The target is a pyridoxamine 5'-phosphate oxidase family protein from Actinomycetota.

Target sequence: MTQPEAGEELLESVDHAASLRLLAATDVGRMAVVVDGRPVIVVLNHLLEGEHVLFRTRADALLSRLTDEGHAVHAVYEVDSAFSPGRSGWSVIASGTLHRETDGARVARARDTIEAWAHGERDTVLRLEIDDLTGRRVGPL

Starting binder: MEGEGEEFTDEEISRMLSSALEEARRLLAANPSTDEELTEYAISILRLGFIVKFLAGAARSTSSEEIHRRLDELVRMAEELLRRTEVKV

Predicted starting complex, target first:
Amino acid sequence: MTQPEAGEELLESVDHAASLRLLAATDVGRMAVVVDGRPVIVVLNHLLEGEHVLFRTRADALLSRLTDEGHAVHAVYEVDSAFSPGRSGWSVIASGTLHRETDGARVARARDTIEAWAHGERDTVLRLEIDDLTGRRVGPL
Amino acid sequence: MEGEGEEFTDEEISRMLSSALEEARRLLAANPSTDEELTEYAISILRLGFIVKFLAGAARSTSSEEIHRRLDELVRMAEELLRRTEVKV
């Protein structure tokens, strides 16, 4: 039994719980933010915790500057199965508000868990509060 | 492996191409202006790029000239969208 012949789209919706599981099972994605009226994409490693996503970034990086002094920005984060073998492919998009993570326990877990792209500098831990989460798939998950 | 039992048929590939072309046309016609719209637009273009790469892989199993022509069209549309948005990786 391959794809349905009629009526069903091959790029099907993935429900919320499955989308969270896909996000939780991965550790790298692409974030979009707006800088001077233009979208900018940054690649990040992440950790899903509950219904929010944690990131680490360099203290002097774009996202650290955008979230400085308690500022929050709208952000959209995408993770996909890029180049997965077989018949399945998926992508998940989480959108919401990005800001500095200040909870000590979450900061510690992010630093212990997320692959460090920090280059010898103190890093910043960020949190994306998810407002919307959408998933798409081709074939079985 | 040969992947014979796991390859997509021409019909399946054509349906995926139709869906992806529709999405590409939607994105080319979009006129985003708010921060929310701009971020979602940029990420949707990246998602399209993923879909294009997936379809290019699937299309390696077919010699259909029609499928490859449509895939080439889709690739051109995705490249145009990337140029418009200055998306970086």

All structures here are predictions, and each mutation's effect comes from comparing computed interfaces, not from measurement.

The first step, R47L/K53Q/F54V in the binder's second helix, is predicted to be tolerated. Leucine cannot keep R47's hydrogen bond to target S91, but it removes a positive charge near target R136. Q53 leaves target F83, and the small V54 gives up most of the phenylalanine's contact with target R87, S88 and V138. Losses and relief may offset each other, and the starting design remains the running best.

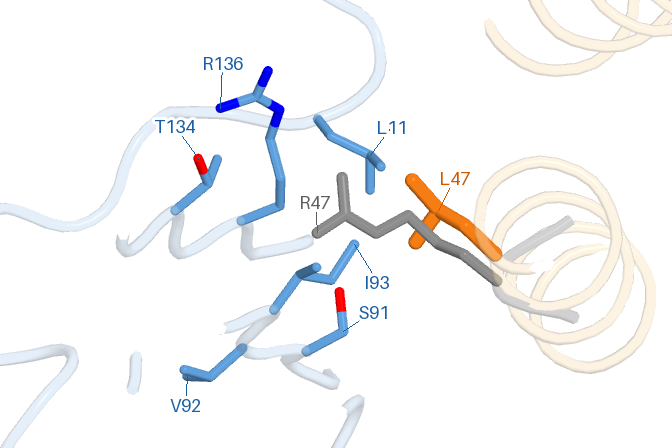
R47L near target S91, I93 and R136, with the old side chain gray, the new one orange and target residues blue. Here and below, any dashes link polar atoms that lie close in one sampled model; the text counts only contacts that most of the models share.

F50L/I51T/F54L, in the same helix, is also predicted to be tolerated. Binder F50 lies against target D80, A82, G89 and W90, whereas leucine keeps only D80. T51 loses target L11, and L54 retains just V138. The contacts do not explain why this thinner interface fares no worse. Like any step that makes no difference, it is not carried forward.

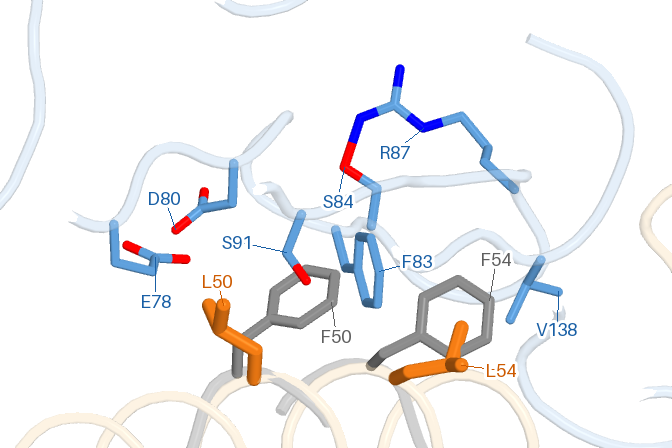
F50L and F54L near target D80, F83, R87 and V138.

In the first helix, R15V is predicted to be neutral. The arginine rests against target E5, while valine only grazes target E8, suggesting that this contact contributes little.

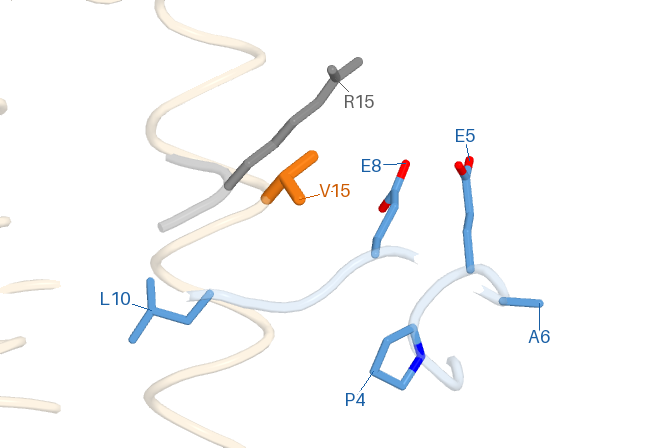
R15V near target E5, E8 and L10.

F54N is predicted to be tolerated, though with doubt, since the variant cannot be placed reliably on the target. A small polar amide replaces the ring that covers target R87, S88 and V138, but what it touches is unknown.

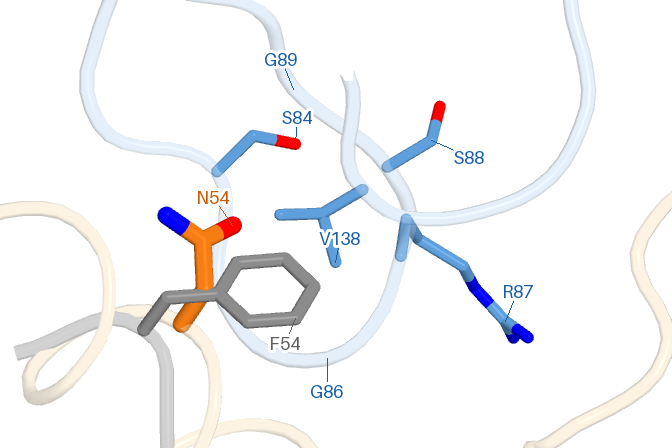
F54N near target R87, S88 and V138.

The next step, E6W in the binder's N-terminal loop, is predicted to be tolerated. The glutamate only brushes target R87. Tryptophan lies against target V138, G139 and P140, and its backbone hydrogen-bonds to that of G86. However, the binder shifts, and its F8, E36 and T39 each lose contact, which may cancel the gain.

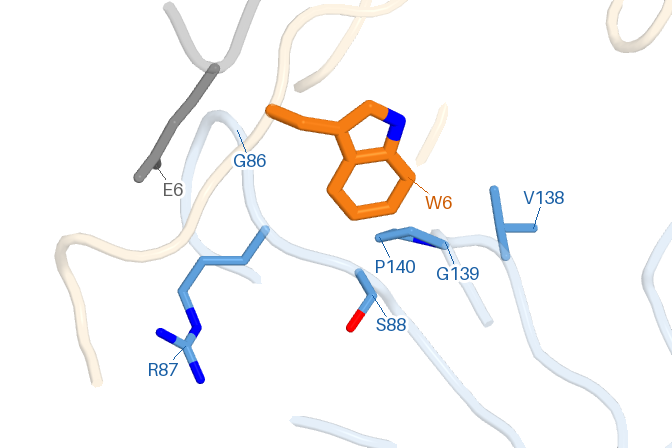
E6W near target G86, V138, G139 and P140.

F8W/T39S/F50R is likewise predicted to be neutral. Binder W8 stays on target V138 and hydrogen-bonds to the G86 backbone, while S39 loses the threonine's hydrogen bond to target H74. R50 trades aromatic packing for a salt bridge with target D80, but it also approaches the positive target R30, a plausible cost.

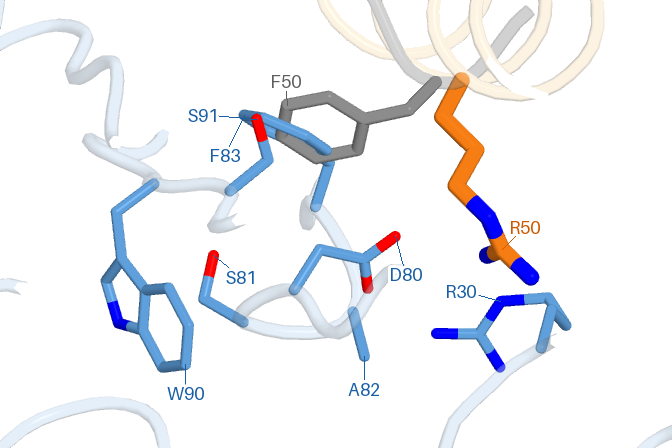
F50R near target R30, D80 and F83.

For E12Q/R15Y/F50Y, the prediction is again that the change is tolerated. Neither Q12 nor Y15 holds a steady contact. The hydroxyl lets binder Y50 hydrogen-bond to target R30 and D80, but the ring leaves G89 and W90, and binder F8 loses target R87 and V138. New hydrogen bonds need not bring a net gain.

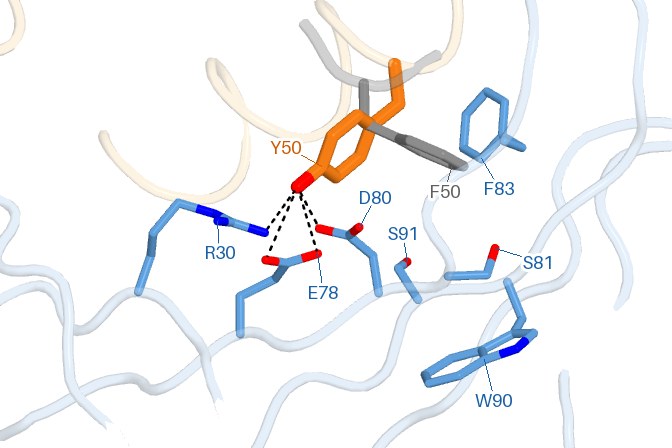
F50Y near target R30, D80 and F83.

E6K/L38Y/L46F is predicted to be damaging, and no dependable binding arrangement emerges. Previously, binder L38 touches target V34, and L46 touches target R30 and I41. Larger rings might crowd these strand residues, or K6 might repel target R87, but the causes cannot be separated.

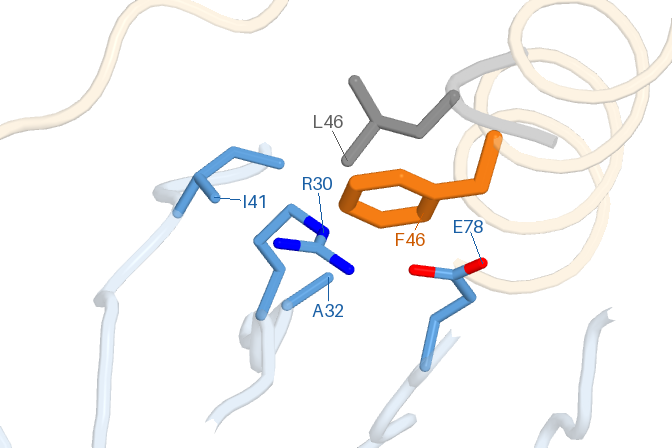
L46F near target R30, A32, I41 and E78.

F8I/E36P/F50Y is also predicted to be damaging, with the binder's placement left uncertain. It alters the residues that meet target R87 and V138 (F8), H74 (E36), and D80 and W90 (F50). Since F50Y is tolerated in an earlier combination, suspicion falls more on I8 or on the proline, which could distort the start of the second helix.

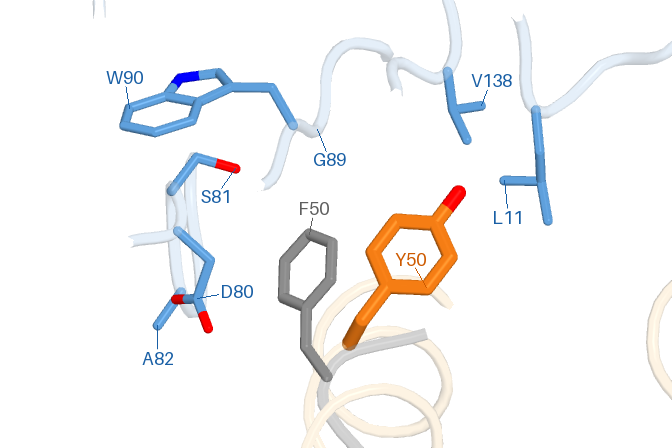
F50Y near target D80, G89 and W90, with the variant laid onto the earlier design's pose.

T39R, in the second helix, is predicted to be strongly advantageous and becomes the running best. The threonine sits against target A32, V33 and V76 and hydrogen-bonds to H74, whereas arginine only skims V34 and V76. The whole binder shifts: its L38, Y41 and L46 gain target G37, P39 and E78, respectively, while its D35, E36 and I43 lose contacts. The benefit therefore seems to come from reseating the helix more than from any grip by the arginine.

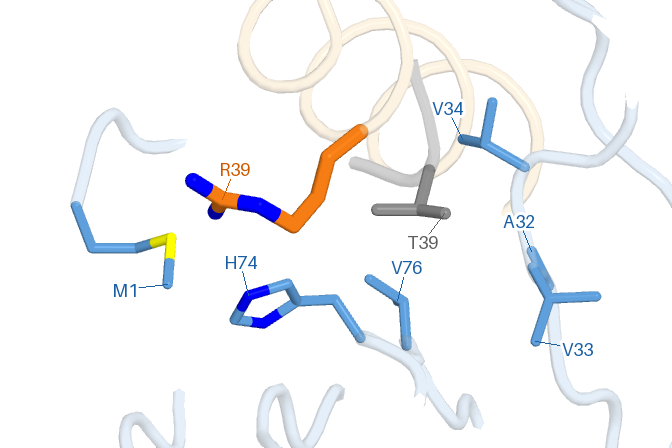
T39R near target A32, V34, H74 and V76.

On this new background, R47K is predicted to be damaging. Binder R47 now hydrogen-bonds to target S91 and T134. Lysine stays against target I93 and R136 and forms a salt bridge with E5, but loses those hydrogen bonds. Binder E7 and E12 also lose their bonds to target R87. Keeping the charge appears insufficient without arginine's reach and broad hydrogen-bonding group.

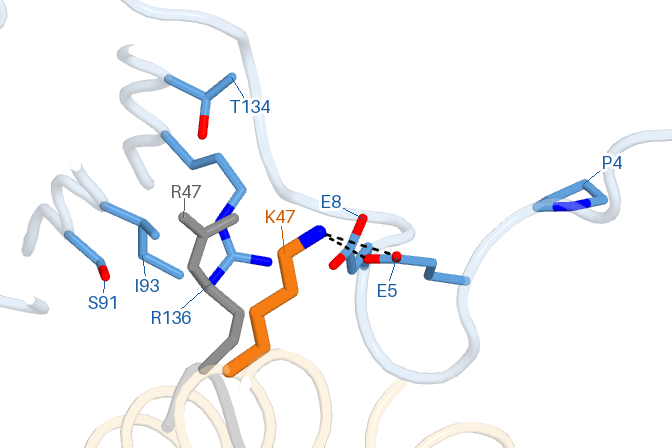
R47K near target E5, S91, T134 and R136.

F50L alone is predicted to be severely damaging. The ring now spans target D80, G89, W90 and S91, and leucine keeps all but G89. Farther away, binder E7 and E12 lose their bonds to target R87, and binder Y41 leaves target P39. The flat ring probably steadies the reseated helix, which would explain why the same mutation is tolerated in a combination made before the shift.

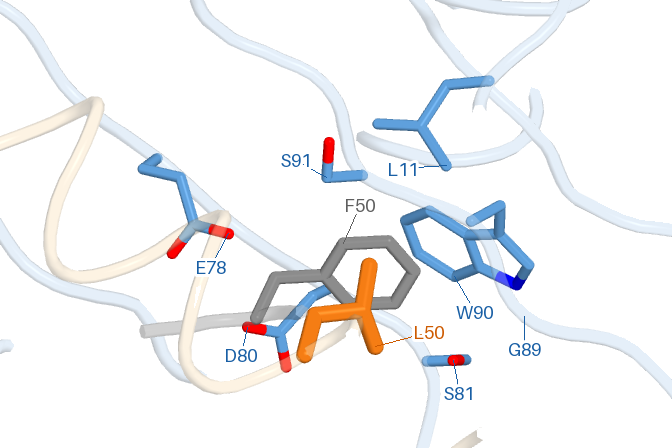
F50L near target D80, G89, W90 and S91.

L38A/K53R/E86P is predicted to be tolerated and is not kept. Binder A38 still touches target V34, though not G37, and R53 preserves the lysine's salt bridge with target D80. In the C-terminal tail, proline, which lacks a backbone NH, loses the hydrogen bond to target P39 but keeps the one to I41. Added contact from binder T85 and V87 to target I41 may compensate.

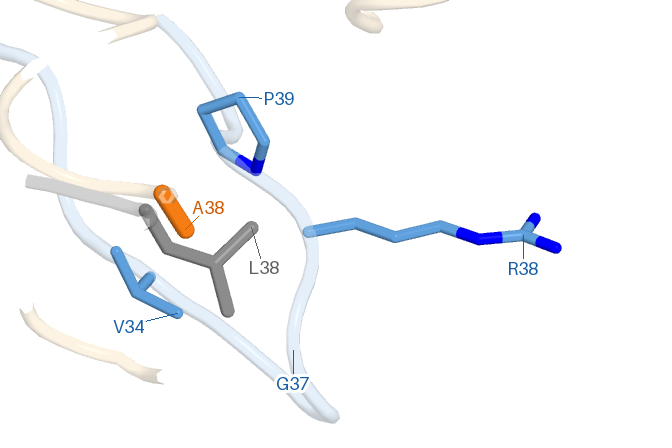
L38A near target V34, G37 and P39.

The step I51L is predicted to be neutral. Isoleucine only grazes target G7 and L11, while leucine settles against L11. This modest hydrophobic gain seems too small to matter, so I51 stays.

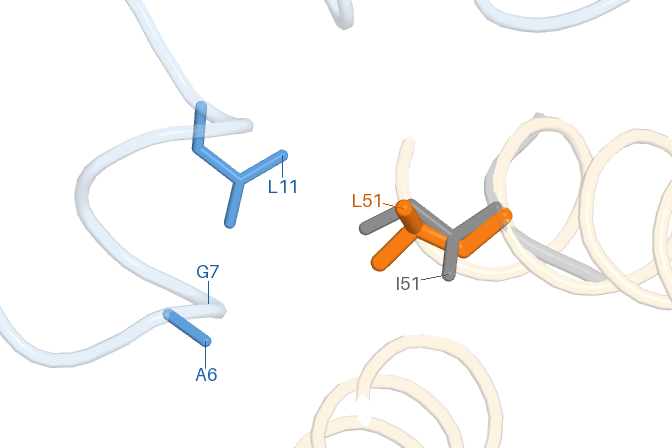
I51L near target A6, G7 and L11.

E6P/E7R/R47H is predicted to be severely damaging. Binder P6 has no steady contact, and R7 loses the backbone hydrogen bond to target R87 while bringing a like charge beside it. The shorter H47 abandons target S91, T134 and I93 for E5 and A6. Binder E12's salt bridge to target R87 also disappears, so either region could be responsible.

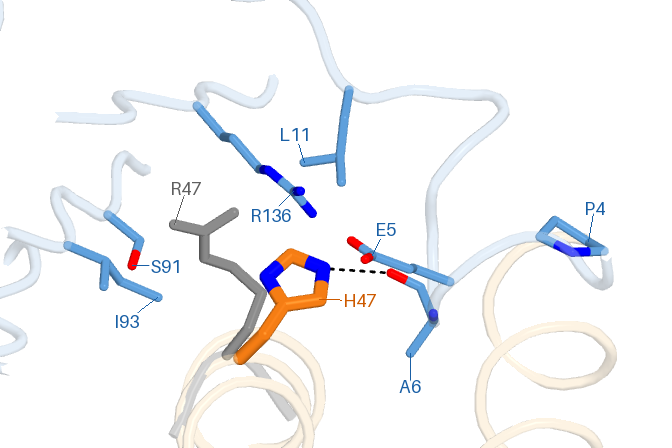
R47H near target E5, A6, S91 and I93.

A42N, in the second helix, is also predicted to be severely damaging, and the binder no longer takes up a reliable position. The alanine's methyl group rests on target P39. A larger, polar amide probably cannot fit where helix and strand approach so closely.

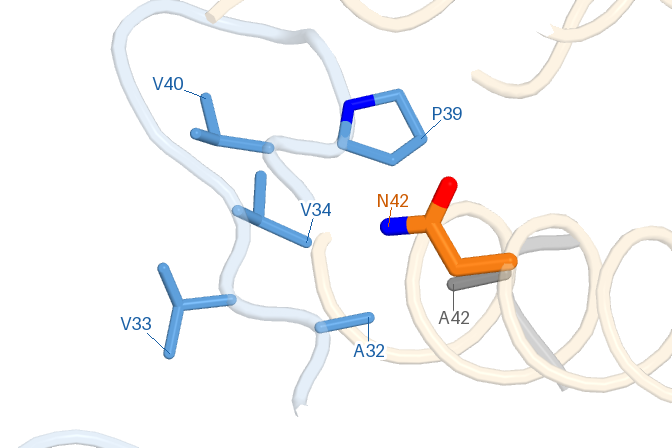
A42N near target V34, P39 and V40, with the variant laid onto the earlier design's pose.

For E7S/E23M/F50H, the prediction is severe damage. Binder S7 loses the backbone hydrogen bond to target R87, while M23 gains contact with target A6. H50 merely brushes target D80 and leaves G89, W90 and S91. A smaller, polar ring seems a poor substitute, in keeping with F50L, although this step does not isolate it.

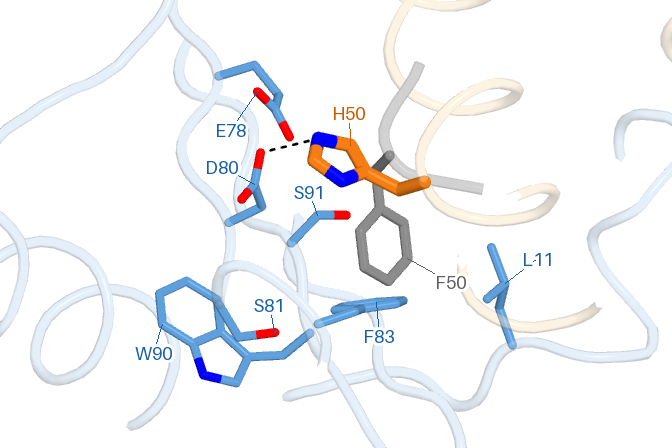
F50H near target D80, W90 and S91.

E23D/R47K/F50Y is predicted to be strongly damaging. Binder D23 brings a negative charge near target E8, and K47 keeps only target I93. Y50 preserves most of the ring's contacts and adds hydrogen bonds to the backbone of target G89 and W90. R47K is unfavorable alone, so the tyrosine's share is unclear, but its bonds do not rescue the design.

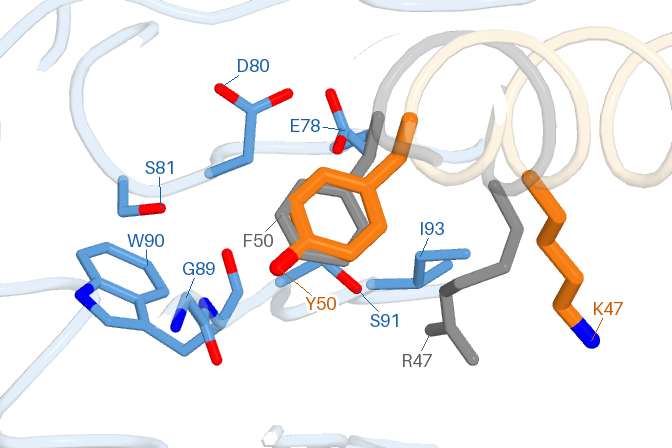
F50Y and R47K near target D80, G89, W90, S91 and I93.

F8L/M16L/K88I is predicted to be advantageous and becomes the running best. Binder L8 stays on target V138 and gains a backbone hydrogen bond to R87, while L16 touches target L10 more lightly than methionine does. I88 keeps the backbone bonds to target I41 and V43 and adds V42 to its contacts with V40 and L62, a hydrophobic patch that plausibly suits isoleucine better than lysine. Binder D10 replaces E12 in the salt bridge to target R87, and binder R47 loses its hydrogen bond to target S91. No single mutation can be credited.

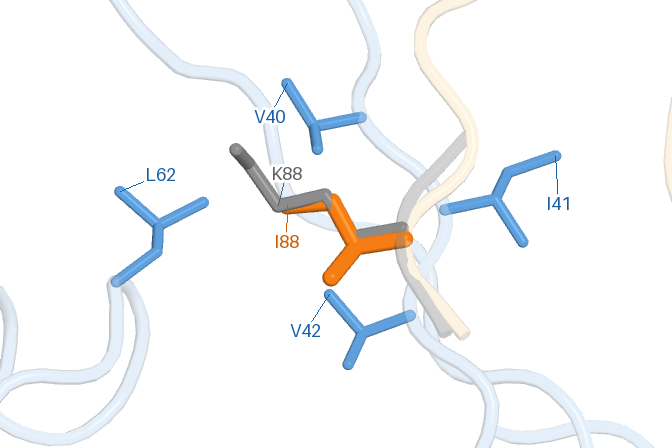
K88I near target V40, I41, V42 and L62.

The overall best design carries F8L/M16L/T39R/K88I. It is predicted to be far better than the start, with a confidently modelled interface.

Final binder: MEGEGEELTDEEISRLLSSALEEARRLLAANPSTDEELREYAISILRLGFIVKFLAGAARSTSSEEIHRRLDELVRMAEELLRRTEVIV

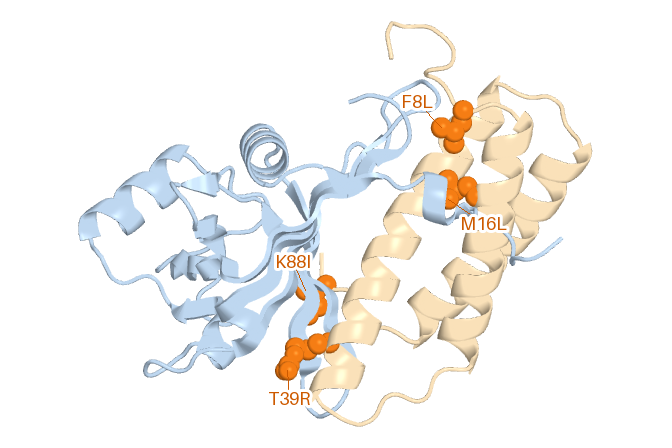
The final complex, with the target pale blue, the binder pale orange and the side chains that differ from the start as orange spheres.

For this target, the predictions favor a helix laid across its strands, with arginine at binder position 39 apparently setting the placement. In that arrangement, binder position 42 suits a small alanine against target P39, position 47 an arginine beside target I93, and position 50 a phenylalanine over target D80, G89, W90 and S91. Binder positions 38, 51 and 53 accept at least some substitution.

The favored design also holds the target with both ends. Near the N-terminus, binder L8 meets target V138, and an acidic side chain pairs with target R87. At the C-terminus, the backbone bonds to the target strand at I41 and V43, with hydrophobic binder I88 against target V40, V42 and L62.

The predictions argue against a larger polar residue at binder position 42, lysine or probably histidine at 47, and leucine or probably histidine at 50. Several damaging steps also loosen the hold on target R87, which seems worth preserving. Tolerance seen before the binder shifts may not survive the shift.